# Antibody Fv variants against a bacterial ribosome-associated protein

The starting design is an antibody Fv modelled with both chains in contact with a bacterial ribosome-associated protein. All structures and binding outcomes here are computational estimates, and none has been measured.

Target: MREFKLSTEHIELVKLLKLLRIAQTGGHAKIIVEDGEVIRNGEPEFRKRAKLVKGDVLEIMGETIKIV

Starting design: VH: QVQLVQSGAEVKKPGASVKVSCKGSGYFSPYSYIHWVRQAPGQRLEWIGEIFLNDRKTKYNQKFKGRVTLTVDISASTAYMELSSLRSEDTAVYYCARGEISPDDITEIWGQGTLVTVSS VL: DVVMTQSPLSLPVTPGEPASISCRSSQSLVDEYGITFLNWYLQKPGQSPQLLIYGVSERASGVPDRFSGSGSGTDFTLKISRVEAEDVGVYYCMQFFEDQYTFGQGTKVEIK

Folding the sequences together gives this model.
Amino acid sequence: MREFKLSTEHIELVKLLKLLRIAQTGGHAKIIVEDGEVIRNGEPEFRKRAKLVKGDVLEIMGETIKIV
Amino acid sequence: QVQLVQSGAEVKKPGASVKVSCKGSGYFSPYSYIHWVRQAPGQRLEWIGEIFLNDRKTKYNQKFKGRVTLTVDISASTAYMELSSLRSEDTAVYYCARGEISPDDITEIWGQGTLVTVSS
Amino acid sequence: DVVMTQSPLSLPVTPGEPASISCRSSQSLVDEYGITFLNWYLQKPGQSPQLLIYGVSERASGVPDRFSGSGSGTDFTLKISRVEAEDVGVYYCMQFFEDQYTFGQGTKVEIK
């Protein structure tokens, strides 16, 4: 399990995907999110601008990421 | 405006180590990567490695695995590259580059380069 | 290891004329979603490299629209529709598939 340290109140899902090199562009991130590849707290997240907060747990392409 | 200022030129003997610094004019965001790239005289650019400032996780070009260490001092806004067991073929200009990512853009700032000369 | 091959290695151009630089990878740079991991850099004389194009075709901030990138799979092209004097320097393609970065040999663009 990977931890992502949040230094702000929240982070947008698209920014997280780009920072973790899961997506290279906004278009790439849109495809991943719209395909249901991001599971947030056990449920698919379909909004690329979803605001992630401390305590969120993501499952993306076989990797688990906890926002801390 | 953000700038990266690298330490001065170094002359080293084979077998020694070198540590190059890369200081930012402003705060190092934890949402950024620092890359290191070198260029030997007349040669192409060669990636050395990167460090993600959020978790300090590093990735290295396999060619340099075991000889390179990347670190960062967030409070001093300074990144470091240390290369050990120097050989003459390590003579190059070494660059740092900082990438910052936003939802709509990618920004990349490069340091001025540091010449490292390895001679016997 | 992915090998990046550029052609030509030297490209003399007349100001106002177009220029085209080819870049070929030894393996596909495309992931399972069809996204391609290819950037272009320019190193002007006496300067550090600068990002020119990212994601094959996206211009970095401040890059004039006379620069365009295209390609897919293993074959990529950078075009300058009308070369200007400030465009001289060495152009590099770079692949970063699976977070391993390799540059092409570089293409020296100069005015003739």
């Amino acid at each position: 399990m990977r931890e992502f340290k949040l230094s702000t109140e929240h982070i947008e899902l698209v920014k997280l995907l780009k920072l973790l090199r899961i997506a290279q562009t906004g278009g790439h991130a849109k495809i991943i999110v719209e395909d249901g590849e991001v599971i947030r707290n056990g449920e698919p997240e379909f909004r690329k601008r979803a605001k992630l907060v401390k305590g969120d747990v993501l499952e993306i392409m076989g990797e688990t990421i906890k926002i801390v | 405006q953000v700038q990266l200022v690298q330490s001065g030129a170094e002359v080293k003997k084979p077998g020694a180590s070198v540590k190059v610094s890369c200081k930012g004019s402003g705060y190092f965001s934890p949402y950024s990567y620092i890359h290191w790239v070198r260029q030997a005289p007349g040669q192409r650019l060669e990636w050395i490695g990167e460090i993600f400032l959020n978790d300090r996780k590093t990735k290295y070009n396999q060619k340099f695995k075991g000889r390179v260490t990347l670190t960062v001092d967030i409070s001093a806004s300074t990144a470091y590259m240390e290369l050990s067991s120097l050989r003459s073929e390590d003579t190059a200009v070494y660059y740092c580059a900082r990438g910052e990512i936003s939802p709509d853009d990618i920004t990349e700032i490069w340091g001025q380069g540091t010449l490292v000369t390895v001679s016997s | 290891d992915v090998v990046m091959t550029q052609s030509p290695l030297s490209l003399p151009v007349t100001p106002g004329e177009p220029a085209s630089i080819s870049c070929r990878s030894s393996q596909s740079l495309v992931d399972e979603y069809g996204i391609t991991f290819l950037n272009w850099y320019l190193q002007k004389p006496g300067q550090s490299p600068q990002l020119l194009i990212y994601g094959v075709s996206e211009r970095a901030s401040g890059v004039p629209d006379r620069f365009s990138g295209s390609g897919s799979g293993t074959d990529f092209t950078l075009k300058i529709s009308r070369v200007e004097a400030e465009d001289v320097g060495v152009y590099y393609c770079m692949q970063f598939f699976e977070d391993q970065y390799t540059f092409g040999q570089g293409t020296k663009v100069e005015i003739k």

Binder residues carry H: (heavy) or L: (light) and are numbered sequentially along each chain. Target residues have no prefix.

H:Y31 lies against F4, I11, K15 and L19, while CDR-H3 meets the helix at K18 and L19. Target loop residue R21 forms salt bridges with H:E50 and L:D99, and the light chain covers Q24 and H28. Each step edits the incumbent, the best design so far.

## Step 1: H:G99->E

H:G99->E improves predicted affinity and becomes the incumbent. This CDR-H3 glycine makes no stable contact, whereas glutamate forms a salt bridge with R21. The added charge pair probably explains the gain.

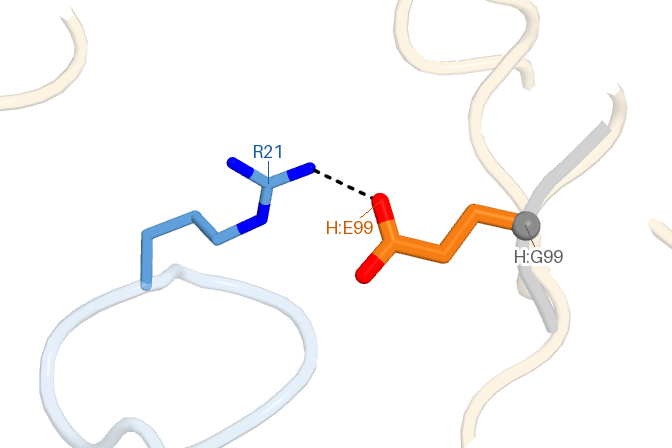
H:G99->E beside R21, with the old side chain gray, the new one orange and target residues blue. Throughout, dashed lines are the polar contacts of just the one model drawn; the discussion ignores those that don't recur across predictions.

## Step 2: H:F52->Y/L:I35->G/L:F96->S

In a word, the prediction for H:F52->Y/L:I35->G/L:F96->S is neutral, and the incumbent stays. H:Y52 loosens the CDR-H2 contact with L19, L:G35 gives up packing against Q24 and H28, and L:S96 remains at the edge of Q24. New contacts, including L:D31 against H28, may compensate.

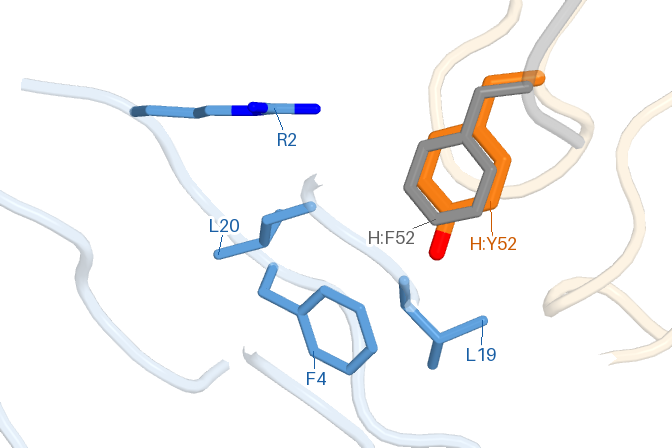
H:F52->Y with R2, F4, L19 and L20.

## Step 3: H:Y33->G/H:N54->F

Applied to the incumbent, H:Y33->G/H:N54->F disfavors predicted binding and is dropped. H:Y33 in CDR-H1 and H:N54 in CDR-H2 hydrogen-bond to the backbone of L19 and K5, respectively. Neither replacement has a side chain that can do so, although the variant cannot be placed reliably enough to check its contacts.

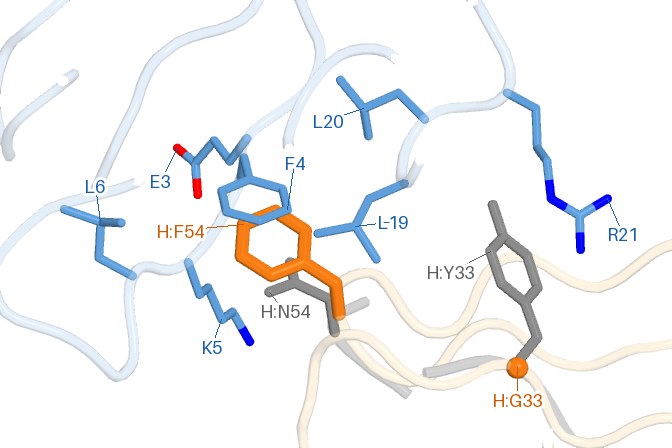
H:Y33->G/H:N54->F overlaid on the earlier pose, near F4, K5, L19 and R21.

## Step 4: L:F96->L

Predicted affinity for L:F96->L stays about the same, so phenylalanine is retained. Both side chains only graze Q24, suggesting that this CDR-L3 position contributes little.

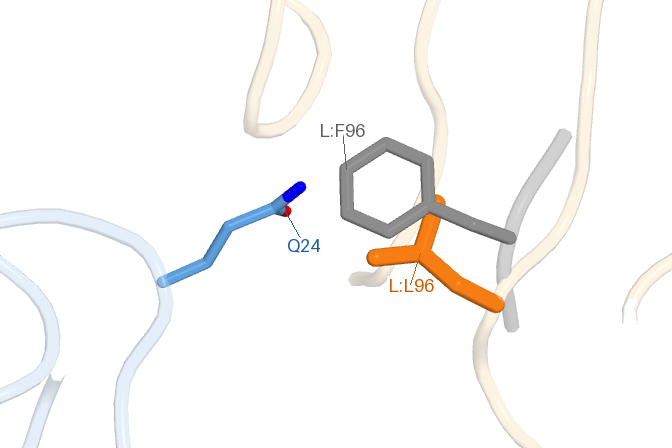
L:F96->L beside Q24.

## Step 5: H:Y31->L/H:D105->Y/L:F96->Y

H:Y31->L/H:D105->Y/L:F96->Y weakens predicted affinity and is set aside. H:Y31 combines nonpolar packing with hydrogen bonds to T8 and the S7 backbone, while H:D105 and L:F96 merely brush K18 and Q24. Losing that tyrosine is the likeliest cause, but the variant has no dependable pose to confirm it.

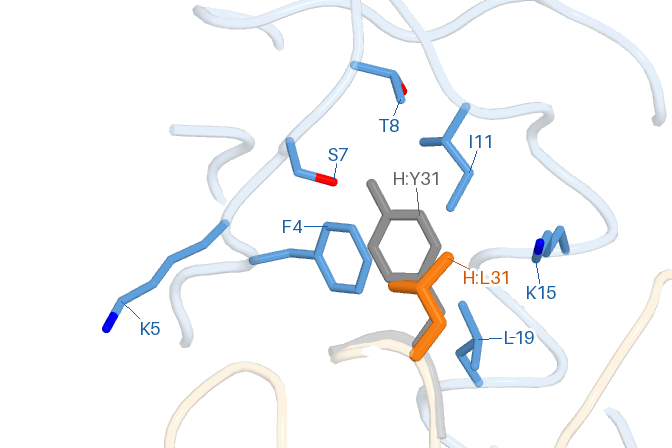
H:Y31->L among F4, S7, T8, I11 and L19.

## Step 6: L:I35->V

The computed verdict on L:I35->V is better, and it is carried forward. In CDR-L1, valine keeps isoleucine's contacts with Q24 and H28 and adds A23. The shorter branched side chain may fit more closely against this target loop.

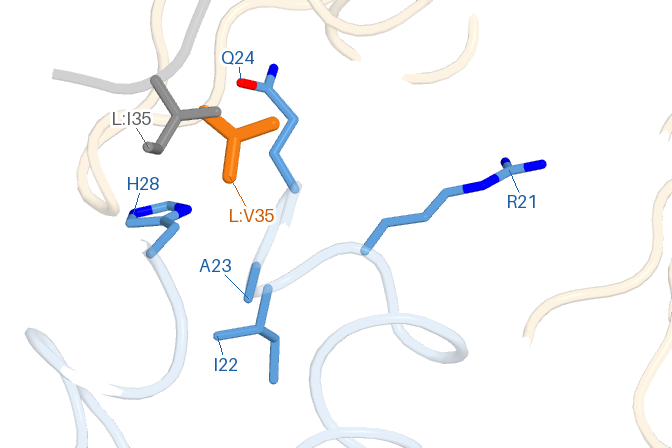
L:I35->V near A23, Q24 and H28, with the old binder overlaid on the new pose.

## Step 7: H:Y31->P/L:G34->R/L:Y101->L

On the incumbent, H:Y31->P/L:G34->R/L:Y101->L strongly disfavors predicted binding and is discarded. No reliable pose emerges, so any explanation rests on the old contacts. Proline removes the ring and hydroxyl of H:Y31, leucine cannot reproduce the L:Y101 hydrogen bond to R21, and arginine may crowd H28.

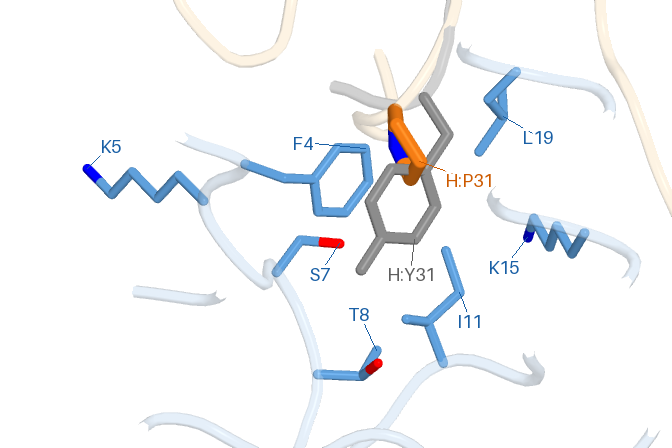
H:Y31->P with F4, S7, T8, I11 and L19.

## Step 8: L:D31->N/L:E32->S/L:V35->I

Predicted affinity for L:D31->N/L:E32->S/L:V35->I goes up, making it the incumbent. L:N31 loses a marginal R21 contact, L:S32 still skims M61, and L:I35 packs only against H28, none of which explains the gain. It may be indirect, since L:F37 now meets R21 and A23, and L:N39 hydrogen-bonds to Q24.

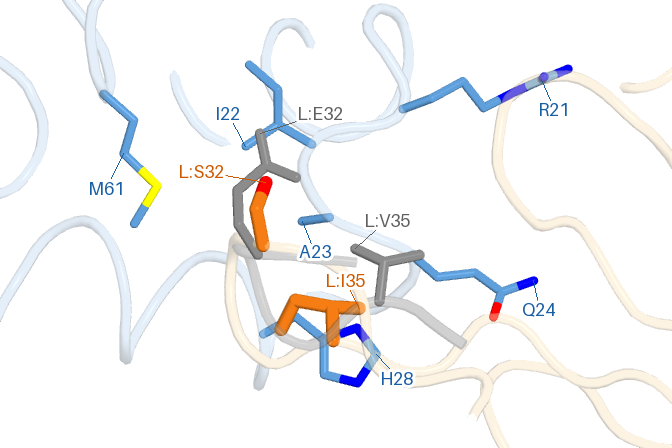
L:E32->S/L:V35->I with A23, Q24, H28 and M61.

## Step 9: H:E99->L/H:D105->T

H:E99->L/H:D105->T lowers predicted affinity and is not kept. Leucine gives up the R21 salt bridge without gaining a lasting contact, and H:T105 loses a backbone hydrogen bond to K18. Either CDR-H3 loss could contribute.

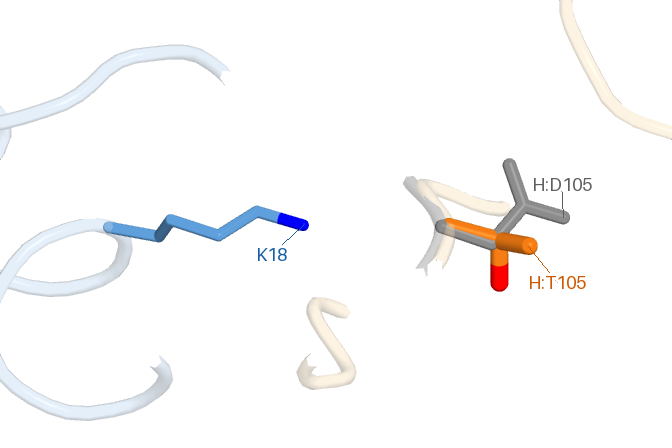
H:D105->T beside K18.

## Step 10: H:E99->W/H:I101->L/L:S32->Q

In short, H:E99->W/H:I101->L/L:S32->Q is predicted to be better, and all three edits are kept. Tryptophan also forfeits the salt bridge, but it packs against L19, while L:D99 pairs with R21. H:L101 shifts from K18 to K15 and retains L19, and L:Q32 stays peripheral at M61. Fuller nonpolar coverage of the helix plausibly helps, though no edit is isolated.

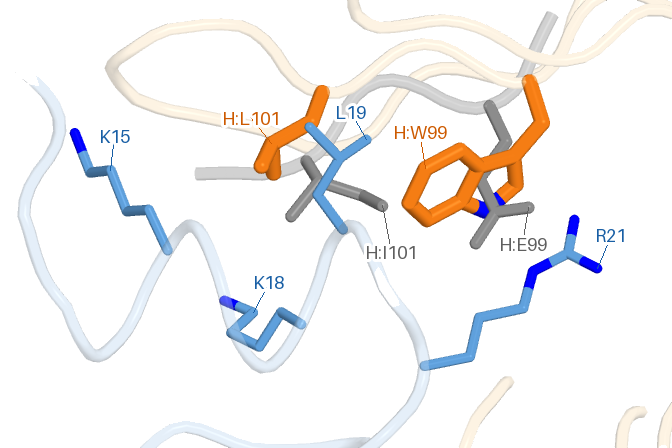
H:E99->W/H:I101->L with K15, K18, L19 and R21.

## Step 11: H:W99->S/L:E58->S

Applied to the incumbent, H:W99->S/L:E58->S sharply disfavors modelled binding and is dropped. Neither serine holds a contact, removing the packing of H:W99 against L19 and of L:E58, in CDR-L2, against T25. H:F52 also leaves L19, consistent with a cost for uncovering that leucine.

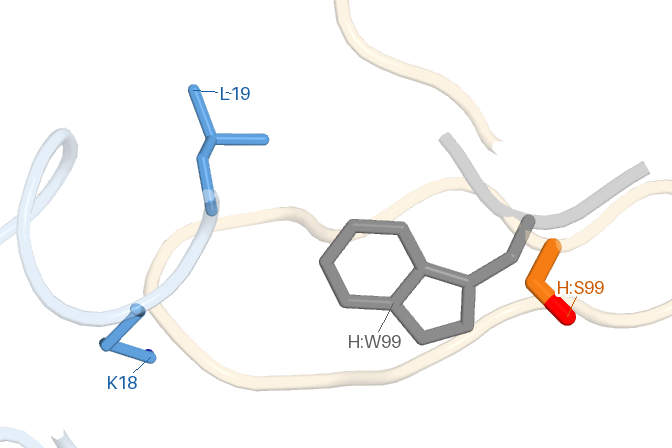
H:W99->S near K18 and L19.

## Step 12: H:Y31->W

Predicted affinity for H:Y31->W goes down, so tyrosine stays. Tryptophan still covers F4, I11 and L19 but loses the hydrogen bonds to T8 and the S7 backbone. This single edit suggests that aromatic bulk cannot replace a well-placed hydroxyl here.

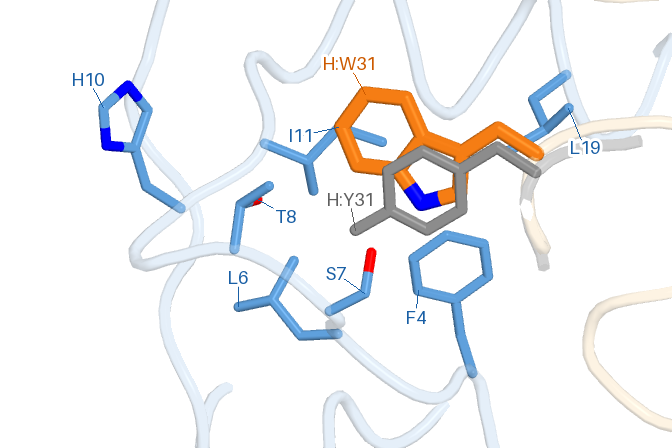
H:Y31->W among F4, S7, T8, I11 and L19.

## Step 13: H:Y33->F/H:F52->Y/L:I35->V

H:Y33->F/H:F52->Y/L:I35->V greatly weakens predicted affinity, and the incumbent stands. H:F33 lacks the hydroxyl that bonds to the L19 backbone, H:Y52 loosens its hold on L19 and L20, and L:V35 shifts toward I22 and A23. The latter two edits appear earlier without a net penalty, which points to H:Y33->F.

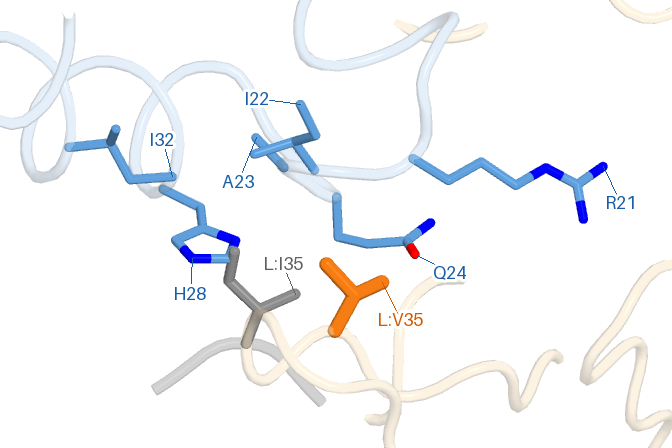
L:I35->V with I22, A23, Q24, H28 and I32.

## Step 14: L:I35->V/L:G55->A

The one-word prediction for L:I35->V/L:G55->A is better, and it becomes the incumbent. Valine trades I32 for A23 while keeping Q24 and H28. Alanine, in CDR-L2, extends a light touch on Q24 to T25 and H28. Step 6 supports a role for valine, but alanine's share is unresolved.

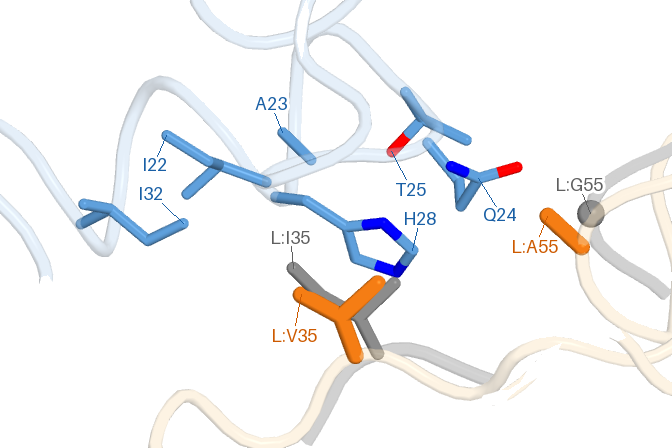
L:I35->V/L:G55->A near A23, Q24, T25 and H28.

## Step 15: H:Y31->W/L:Y101->N

Added to the incumbent, H:Y31->W/L:Y101->N strongly disfavors predicted binding and is discarded. H:W31 loses F4 packing and the S7 hydrogen bonds, while R21 loses both its L:Y101 hydrogen bond and its L:D99 salt bridge. The fall exceeds that in step 12, suggesting that these CDR-L3 contacts also matter.

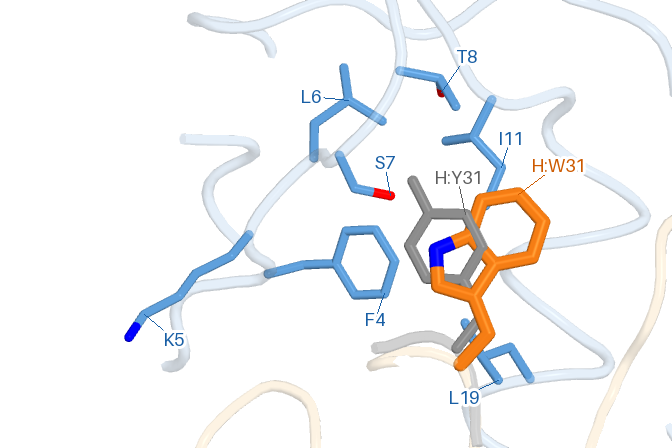
H:Y31->W with F4, S7, I11 and L19.

## Step 16: H:Y33->F/L:V35->I

Predicted affinity for H:Y33->F/L:V35->I falls steeply, and neither edit is kept. H:F33 still lies against R21 but loses the L19 backbone bond, and L:I35 gives up A23. As in step 13, H:N54 stops packing against F4 and K5. Large losses with opposite edits at L:35 implicate the shared H:Y33->F.

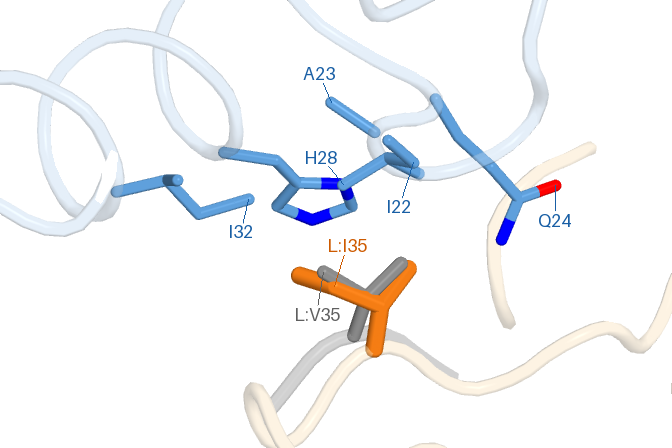
L:V35->I near A23, Q24 and H28.

## Step 17: H:P30->R/H:L101->I/L:Q32->E

H:P30->R/H:L101->I/L:Q32->E reduces predicted affinity and is set aside. In CDR-H1, proline rests against S7, whereas arginine brings a positive charge next to K5. H:I101 keeps the same helix contacts, and L:E32 loses only a faint M61 contact. Repulsion from K5 and the loss of the L:D99 salt bridge to R21 are plausible causes.

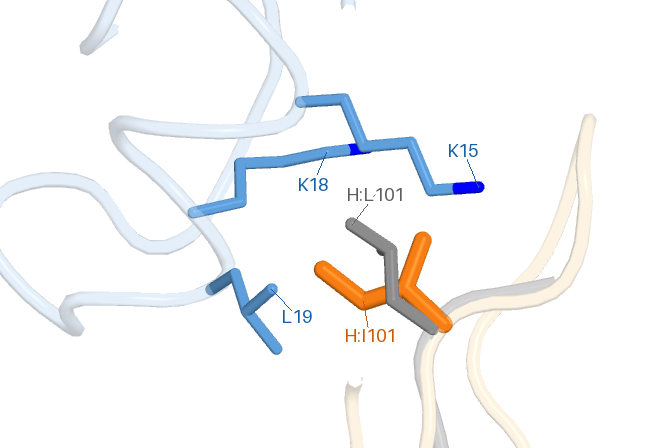
H:L101->I with K15, K18 and L19.

## Step 18: H:Y33->E

The computed verdict on H:Y33->E is far worse, leaving the incumbent unchanged. Glutamate could in principle pair with R21, but it hardly reaches it, and the tyrosine's packing and L19 backbone bond disappear. The pose shifts and H:E50 loses its R21 salt bridge, suggesting that H:Y33 helps position the binder.

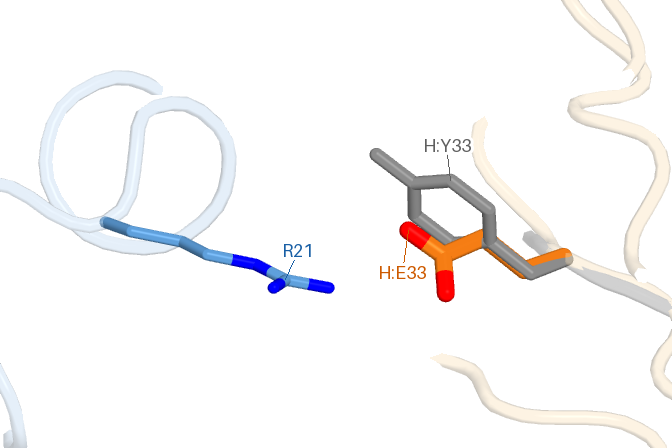
H:Y33->E beside R21, with the old binder overlaid on the new pose.

## Final design and target preferences

The best design is the step 14 variant, whose predicted binding is far better than that of the start and whose interface is modelled with confidence. It carries H:G99->W/H:I101->L/L:D31->N/L:E32->Q/L:I35->V/L:G55->A.

Final design: VH: QVQLVQSGAEVKKPGASVKVSCKGSGYFSPYSYIHWVRQAPGQRLEWIGEIFLNDRKTKYNQKFKGRVTLTVDISASTAYMELSSLRSEDTAVYYCARWELSPDDITEIWGQGTLVTVSS VL: DVVMTQSPLSLPVTPGEPASISCRSSQSLVNQYGVTFLNWYLQKPGQSPQLLIYAVSERASGVPDRFSGSGSGTDFTLKISRVEAEDVGVYYCMQFFEDQYTFGQGTKVEIK

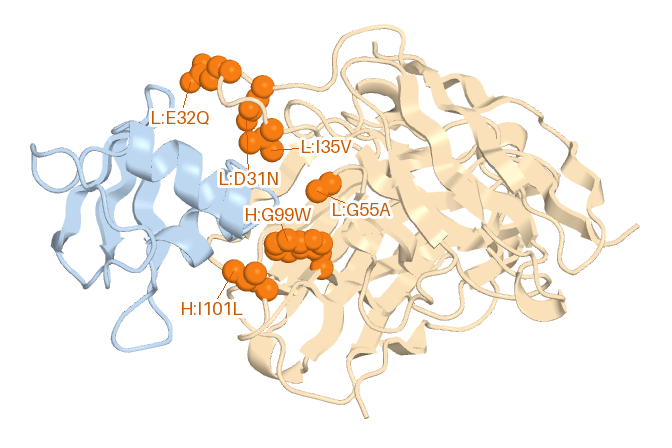
The final complex, with the target pale blue, the binder pale orange and side chains that differ from the start as orange spheres.

The predictions favor tyrosines at H:31 and H:33, where packing around F4, I11, L19 and R21 combines with hydrogen bonds to the target backbone. They also favor nonpolar cover over the L19 helix from H:W99 and H:L101, although these are tested only alongside other edits.

In the preferred model, R21 is held by the acidic H:E50 and L:D99 and by the L:Y101 hydroxyl, while H:N54 and H:D55 provide polar partners for K5 and R2. A compact valine at L:35 suits A23, Q24 and H28, and L:96 tolerates some change.

The predictions argue against replacing either of those CDR-H1 tyrosines, even with another aromatic. More tentatively, they disfavor a side chain at H:99 that reaches neither R21 nor L19, removing the CDR-L3 partners of R21, and placing positive charge beside K5.